Designing a minibinder against a type 11 methyltransferase

How does a small protein grip a surface that mixes greasy side chains, charged groups and backbone able to form hydrogen bonds? Covering hydrocarbon generally pays, while stripping water from a polar group costs energy unless a new partner takes its place. This site on a type 11 methyltransferase poses that problem to a 66-residue binder.

Target sequence: MKVKSGIAEDLPYEDAEFDTVLMNGTPSYINDLGKSFDEAFRVLKPGGNILVVDVPAESSYGLLYRLAKSSDSWDDPYLKKIAPEHPYPVEFTKAAIWRTTEEKVNLLLQAGFVNLEFAQTLTRHPKYSDYLVEEPVTGFDRGDYVAIPARKP

Starting binder: MTKAEKMLEAVEKIYDAGGNFELYEYDSEDDPLTNEELIELFALIVRLQKEKGVFPGAFSFKLFPR

Here is the predicted structure of the unmutated complex.
């Protein structure tokens, strides 16, 4: 295993070097997500795969984090009542570029990925997210954490 | 071990090193993971995040590309 410095929009790798690209919790912190998916597609071998995992903007977390951003704090008593016990610091929610699952799907398709599927977890009340392990289920209609596997033909 | 479990070992090393997922190199002699195996990996990653005290809604995976 090797570690290199780089940015997602300009990977320091050659074409078709990898079998798998994993983006876990990172898409919201990439300025040009479309370009990052183009780069992931470039460095993948034909038949390689990507797994994109993130919090969707349309989710319960997406709503709560935008409210915390609007208040510049988690200290609002109404937010504290329904928020996770260990929410992201407000600085991270302010830095995030919140995207819907549909927006990410469109960017993956534009990059050339096919065979997109969806799995979701954290489909329950946000307050319980910190300490419940929930087996993923198909779809992206309820989950605060959504995975999108896809393939490079 | 499943292919997803083998890949999880590499993911755990990255987390332990405070790593960056875009620079993650994983060399494997196995065929690429299927979507079913990637969903298994997703489930394993969620469990790993819980074990390390960095469960979803937490920010412990600061995978900024810069």
């Amino acid at each position: 295993m090797k570690v290199k410095s780089g940015i997602a929009e300009d990977l320091p790798y050659e074409d078709a070097e990898f079998d798998t690209v994993l983006m876990n919790g990172t898409p919201s912190y990439i300025n040009d997500l479309g370009k990052s998916f183009d780069e992931a597609f470039r460095v993948l071998k034909p038949g390689g795969n990507i797994l994109v995992v993130d919090v969707p903007a349309e989710s319960s977390y997406g709503l709560l984090y935008r409210l915390a951003k609007s208040s510049d704090s988690w200290d609002d008593p109404y937010l504290k009542k329904i928020a996770p016990e260990h929410p992201y610091p407000v600085e991270f929610t302010k830095a995030a570029i919140w995207r819907t699952t549909e927006e990410k799907v469109n960017l993956l398709l534009q990059a050339g990925f096919v065979n997109l599927e969806f799995a979701q977890t954290l489909t329950r009340h946000p307050k319980y997210s910190d300490y419940l392990v929930e087996e993923p289920v198909t779809g992206f209609d309820r989950g605060d954490y959504v995975a999108i596997p896809a393939r490079k033909p | 071990m499943t292919k997803a479990e083998k890949m999880l070992e590499a993911v755990e090393k990255i987390y332990d090193a405070g790593g960056n997922f875009e620079l993650y190199e994983y060399d494997s002699e196995d065929d690429p993971l299927t979507n079913e195996e990637l969903i298994e990996l997703f489930a394993l990653i969620v469990r790993l995040q819980k074990e390390k005290g960095v469960f979803p809604g937490a920010f412990s995976f600061k995978l900024f590309p810069r």

All structures and outcomes here are computed predictions, plausible but untested by experiment. Binder residues go by position, while names such as L22 always belong to the target. Each variant is compared with the parent sequence, the best design so far, and its replacements carry forward only where stated.

1. Q: Would the binder bind better or worse after K to I at position 62? A: Better, by prediction. The lysine, in the binder's second strand, has no lasting contact. Isoleucine rests against L22 and pairs with its backbone, probably because a greasy, branched residue suits both that neighbour and a strand. This becomes the parent sequence.

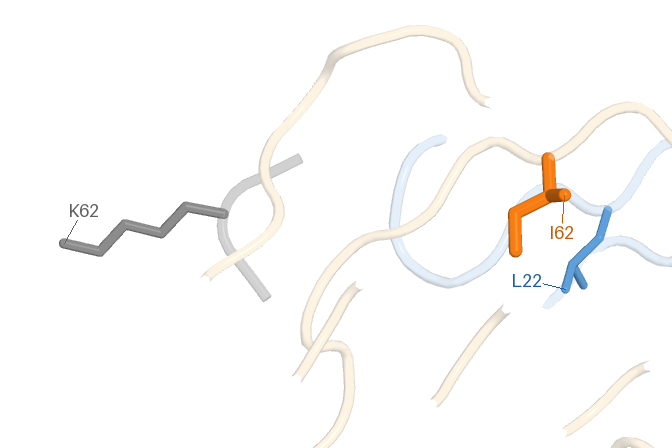
K to I at position 62 beside L22, with the old side chain gray, the new orange and the target blue. Here and below, any dashes link polar atoms that lie close in one sampled model; the discussion ignores those that don't recur across predictions.

2. Q: Before P to S at position 65 goes on the order sheet, does it hurt binding? A: No, it is predicted to help. Both residues touch F18, but the backbone at position 66 now hydrogen-bonds to D19. Removing proline's rigid ring may let the strand's end settle. The serine carries forward.

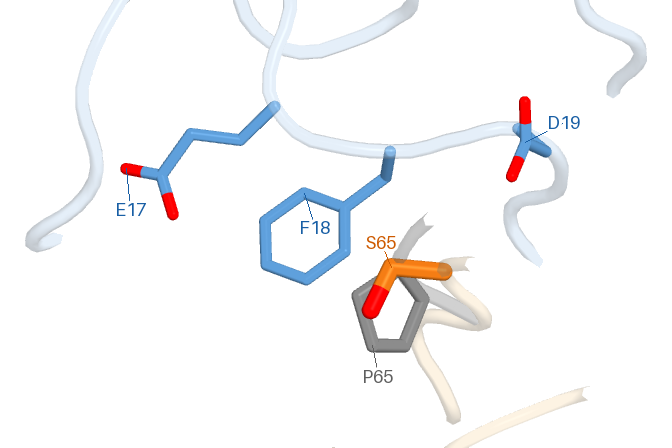
P to S at position 65, with E17, F18 and D19.

3. Q: What is the expected affinity change for N to G at position 35 with A to M at position 58? A: None to speak of. Glycine, in the second helix, gives up hydrogen bonds to N115 and E117, while loop position 58 keeps its backbone bond to N24. The lost bonds may be dispensable, or compensated.

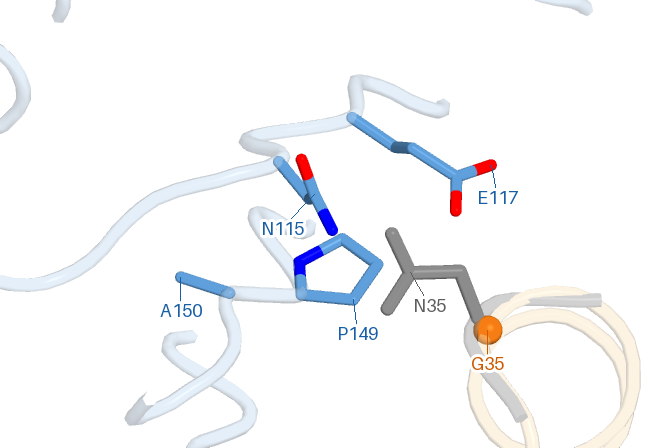
N to G at position 35, with N115, E117 and P149.

4. Q: Does L to E at position 23 with F to Y at position 42 sacrifice binding strength? A: Yes, predicted strength falls. In the first strand, glutamate loses leucine's backbone pairing with K4 and moves from G6, L11 and P12 to Y13 and F18. In the second helix, tyrosine keeps phenylalanine's contacts and adds hydrogen bonds to the T121 and Y145 backbone. Either replacement could be responsible.

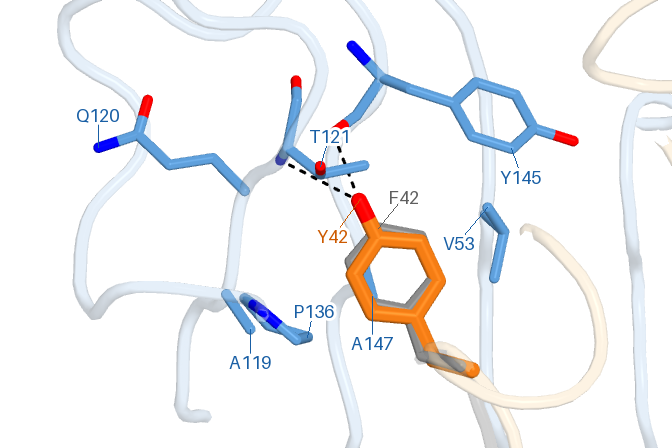
F to Y at position 42, with V53, T121 and Y145.

5. Q: If the parent sequence acquires F to P at position 55, which way would binding move? A: Probably nowhere, in the model. The loop phenylalanine lies along H86, P87, Y88 and P89, whereas proline reaches only Y88. That broad aromatic contact seems to be optional.

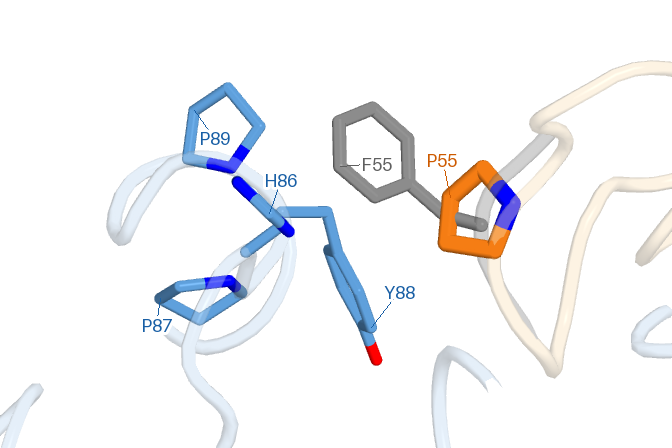
F to P at position 55, with H86 through P89.

6. Q: Would binding be better or worse after I to M at position 45 and K to E at position 50? A: Neither, it is predicted to be similar. Within the second helix, methionine keeps L22 and reaches N24. Glutamate stays against V133 but loses lysine's hydrogen bonds to the S129 and L132 backbone, which a carboxylate cannot donate.

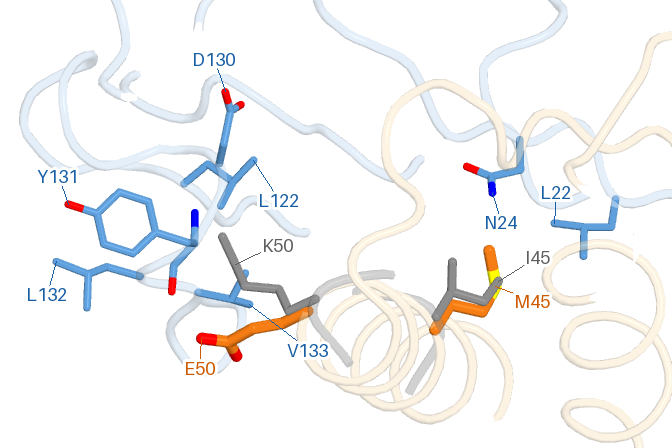
I to M at position 45 and K to E at position 50, with L22, N24 and V133.

7. Q: Does L to R at position 23 hurt binding? A: No, it is modelled as essentially neutral. Arginine loses the K4 pairing and shifts to Y13 and F18, as glutamate does, but also forms a salt bridge with E17 that may repay the loss.

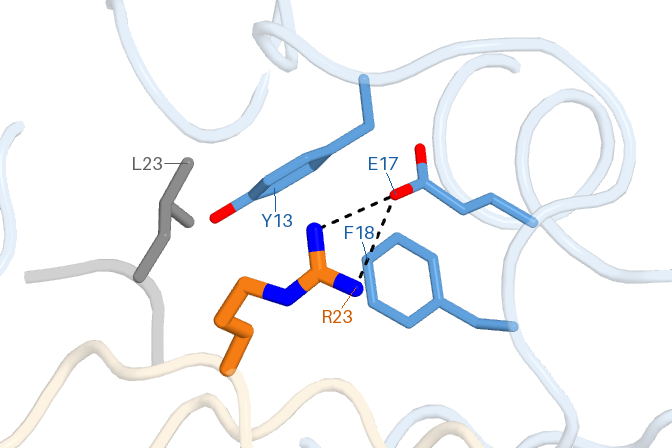
L to R at position 23, with Y13, E17 and F18.

8. Q: What affinity change is expected for T to N at position 34 with R to S at position 66? A: Hardly any. Loop position 34 has no lasting contact either way. The terminal serine keeps the backbone bond to D19 and adds another through its hydroxyl, perhaps too exposed to water to matter.

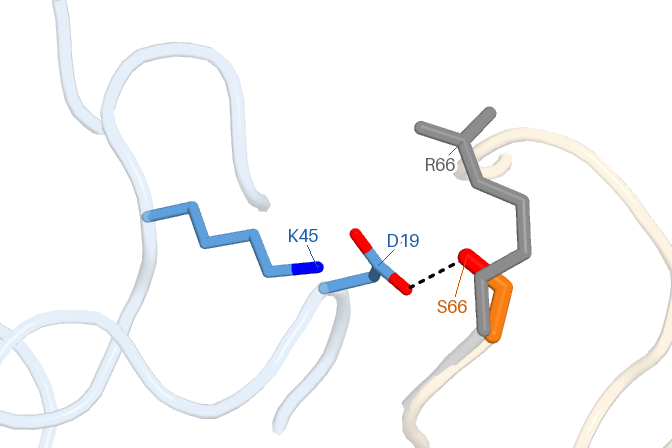
R to S at position 66, with D19 and K45.

9. Q: Does M to R at position 7 with F to S at position 55 sacrifice strength? A: No, predicted strength is preserved. In the first helix, arginine only grazes T20, where methionine sits snugly. Serine keeps Y88 and bonds to the H86 backbone, again suggesting that position 55 needs no aromatic ring.

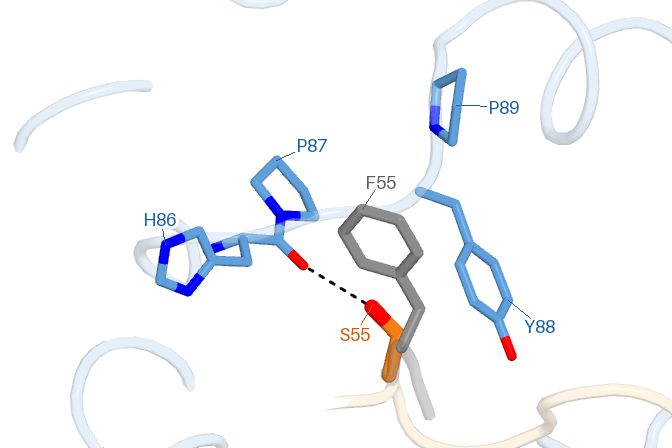
F to S at position 55, with H86 through P89.

10. Q: With D to E at position 16 and F to K at position 55, where would binding move? A: Upward, the model suggests. Position 16, in the first helix, holds no steady contact before or after. Lysine leaves the H86 to P89 stretch and merely brushes F92, while binder positions 42, 46 and 54 gain V146, V133 and Y88 respectively. The benefit may be indirect, and neither replacement can claim it alone. Both carry forward.

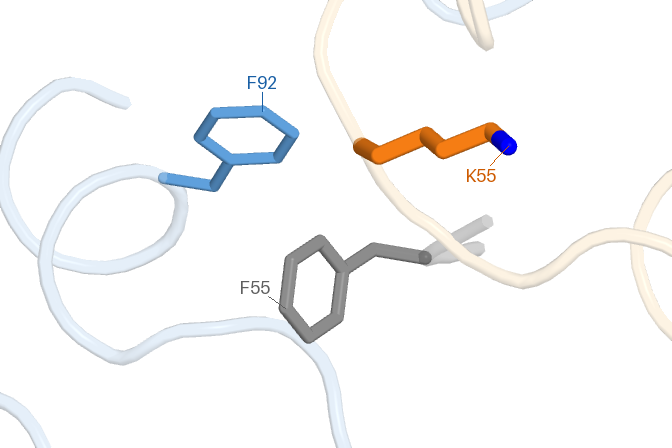
F to K at position 55, with F92.

11. Q: Is binding better or worse after M to R at position 7 and Q to M at position 49? A: Neither, by prediction. Arginine again loosens the T20 contact. Methionine, in the second helix, still leans on Y145 but loses glutamine's hydrogen bond to it.

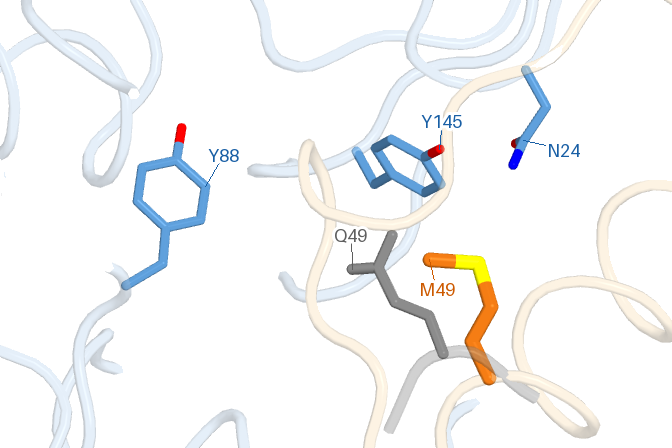
Q to M at position 49, with N24, Y88 and Y145.

12. Q: Before we order Q to M at position 49 alone, does it hurt? A: Yes, predicted binding suffers. The Y145 hydrogen bond goes, and position 46 loses V133 and Y145. That suggests the amide is useful, though the contacts do not explain why the previous variant tolerates its loss.

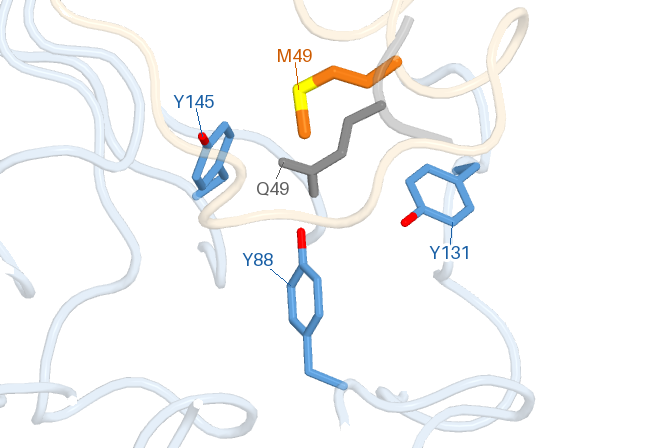
Q to M at position 49, with Y88, Y131 and Y145.

13. Q: What is the expected affinity change for F to M at position 64? A: Nothing notable. This second-strand residue gives up backbone pairing with D19 and T20, along with packing against T20 and L22. Flexible methionine finds Y13, F18 and V21 instead, apparently a fair exchange.

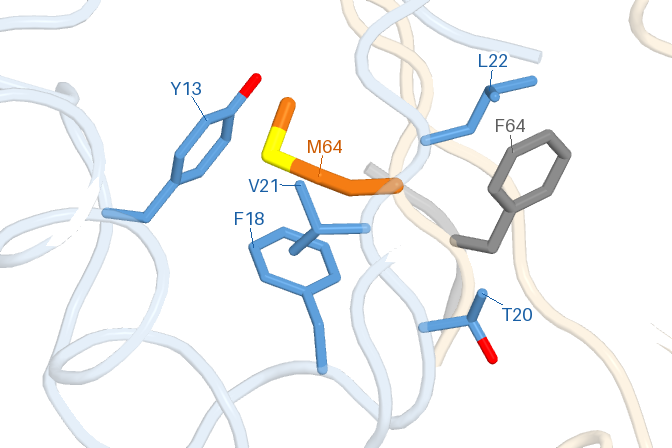
F to M at position 64, with Y13, F18 and T20 through L22.

14. Q: Does F to V at position 61 cost binding strength? A: Yes, in the model it does. Phenylalanine reaches from the second strand into a nonpolar cluster of A8, L11, V21 and M23. Valine touches only T26 and is probably too short to fill that space.

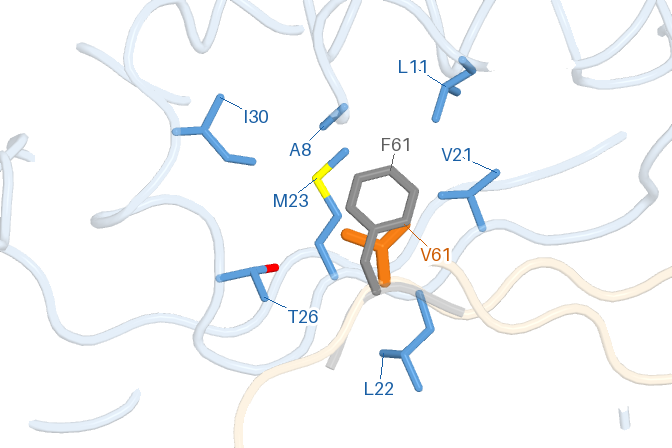
F to V at position 61, with A8, L11, V21, M23 and T26.

15. Q: If the parent sequence acquires L to F at position 33 and R to L at position 66, where does binding go? A: Far downward, by prediction. These loop positions keep their backbone bonds to N49 and D19. The new leucine lies against charged D19, while position 32 loses touch with it. That may be a poor match, but the contacts do not explain so large a fall or single out either replacement.

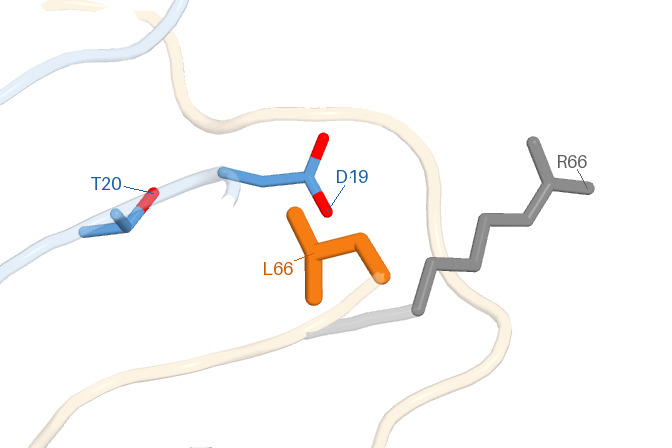
R to L at position 66, with D19 and T20.

16. Q: Would the binder do better or worse after S to T at position 60? A: Neither, predicted binding is similar. In the second strand, serine hydrogen-bonds to N24 and T26. Threonine, with its extra methyl group, instead nestles against G25 and Y29, which may compensate.

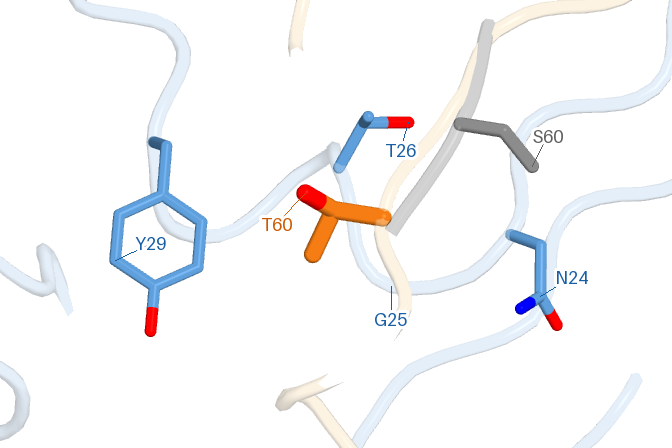
S to T at position 60, with N24, G25, T26 and Y29.

17. Q: Does F to V at position 42 hurt binding? A: Yes, predicted binding suffers badly. The ring fills a pocket lined by V53, A119, Q120, T121, P136 and Y145 through A147. Valine reaches just L51 and A147, presumably leaving much of that pocket empty.

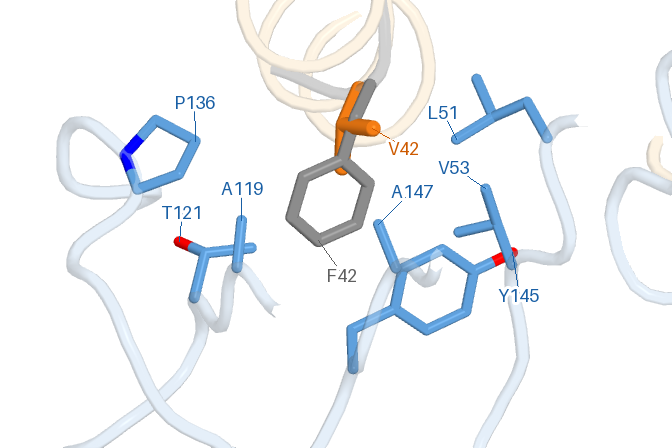
F to V at position 42, with L51, V53, P136, Y145 and A147.

18. Q: What affinity change is expected for I to D at position 62? A: A large decrease. Backbone pairing and side-chain contact with L22 both persist, so the likely cost is chemical: aspartate holds a charge against hydrocarbon, and it also favors strands less.

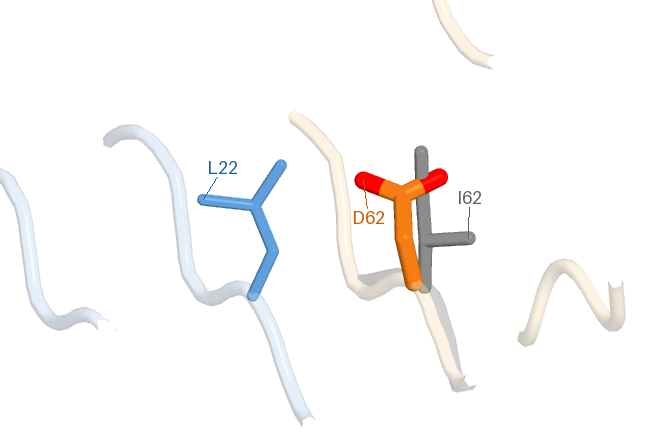
I to D at position 62, with L22.

19. Q: Does L to I at position 23 with L to F at position 38 sacrifice strength? A: Yes, computed strength drops. Isoleucine keeps the K4 pairing but loses L11 and P12. Phenylalanine, in the second helix, adds T20 and I50 to leucine's N49, L51 and P149. Lost packing or crowding could be the cause, and the two replacements cannot be separated.

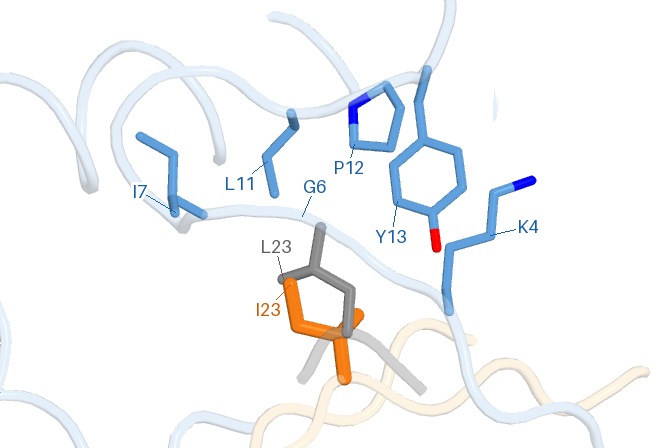
L to I at position 23, with K4, G6, L11 and P12.

The best design is variant 10, predicted to bind far better than the start. It combines K to I at position 62, P to S at position 65, D to E at position 16 and F to K at position 55.

Final binder: MTKAEKMLEAVEKIYEAGGNFELYEYDSEDDPLTNEELIELFALIVRLQKEKGVKPGAFSFILFSR

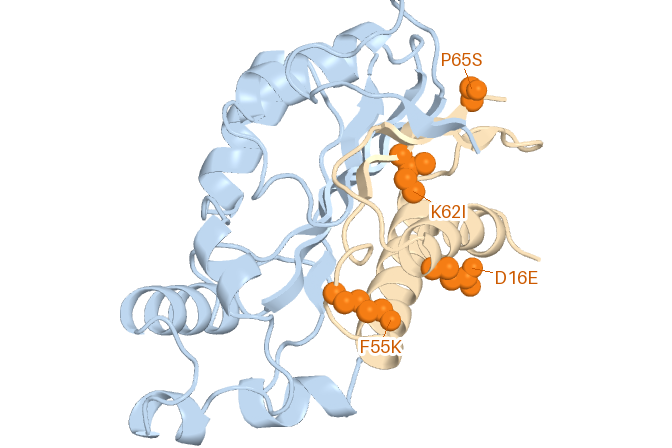
The final complex, with the target pale blue, the binder pale orange and the changed side chains as orange spheres.

So what does this target want? The predictions favor binder strands that pair with its backbone at K2 and K4 and along D19 to N24, beside a helix covering its nonpolar surface. The clearest preferences are for large aromatic side chains at positions 42 and 61, phenylalanine in both, and a hydrophobic strand former at position 62 against L22. They also favor serine over proline at position 65, glutamate at 16 together with lysine at 55, and, less certainly, glutamine at 49 to bond with Y145.

They disfavor shrinking either aromatic anchor or putting a charge at position 62. The paired replacements at 23 and 42, at 23 and 38, and especially at 33 and 66 are also best avoided: each makes new contacts, yet lowers predicted binding.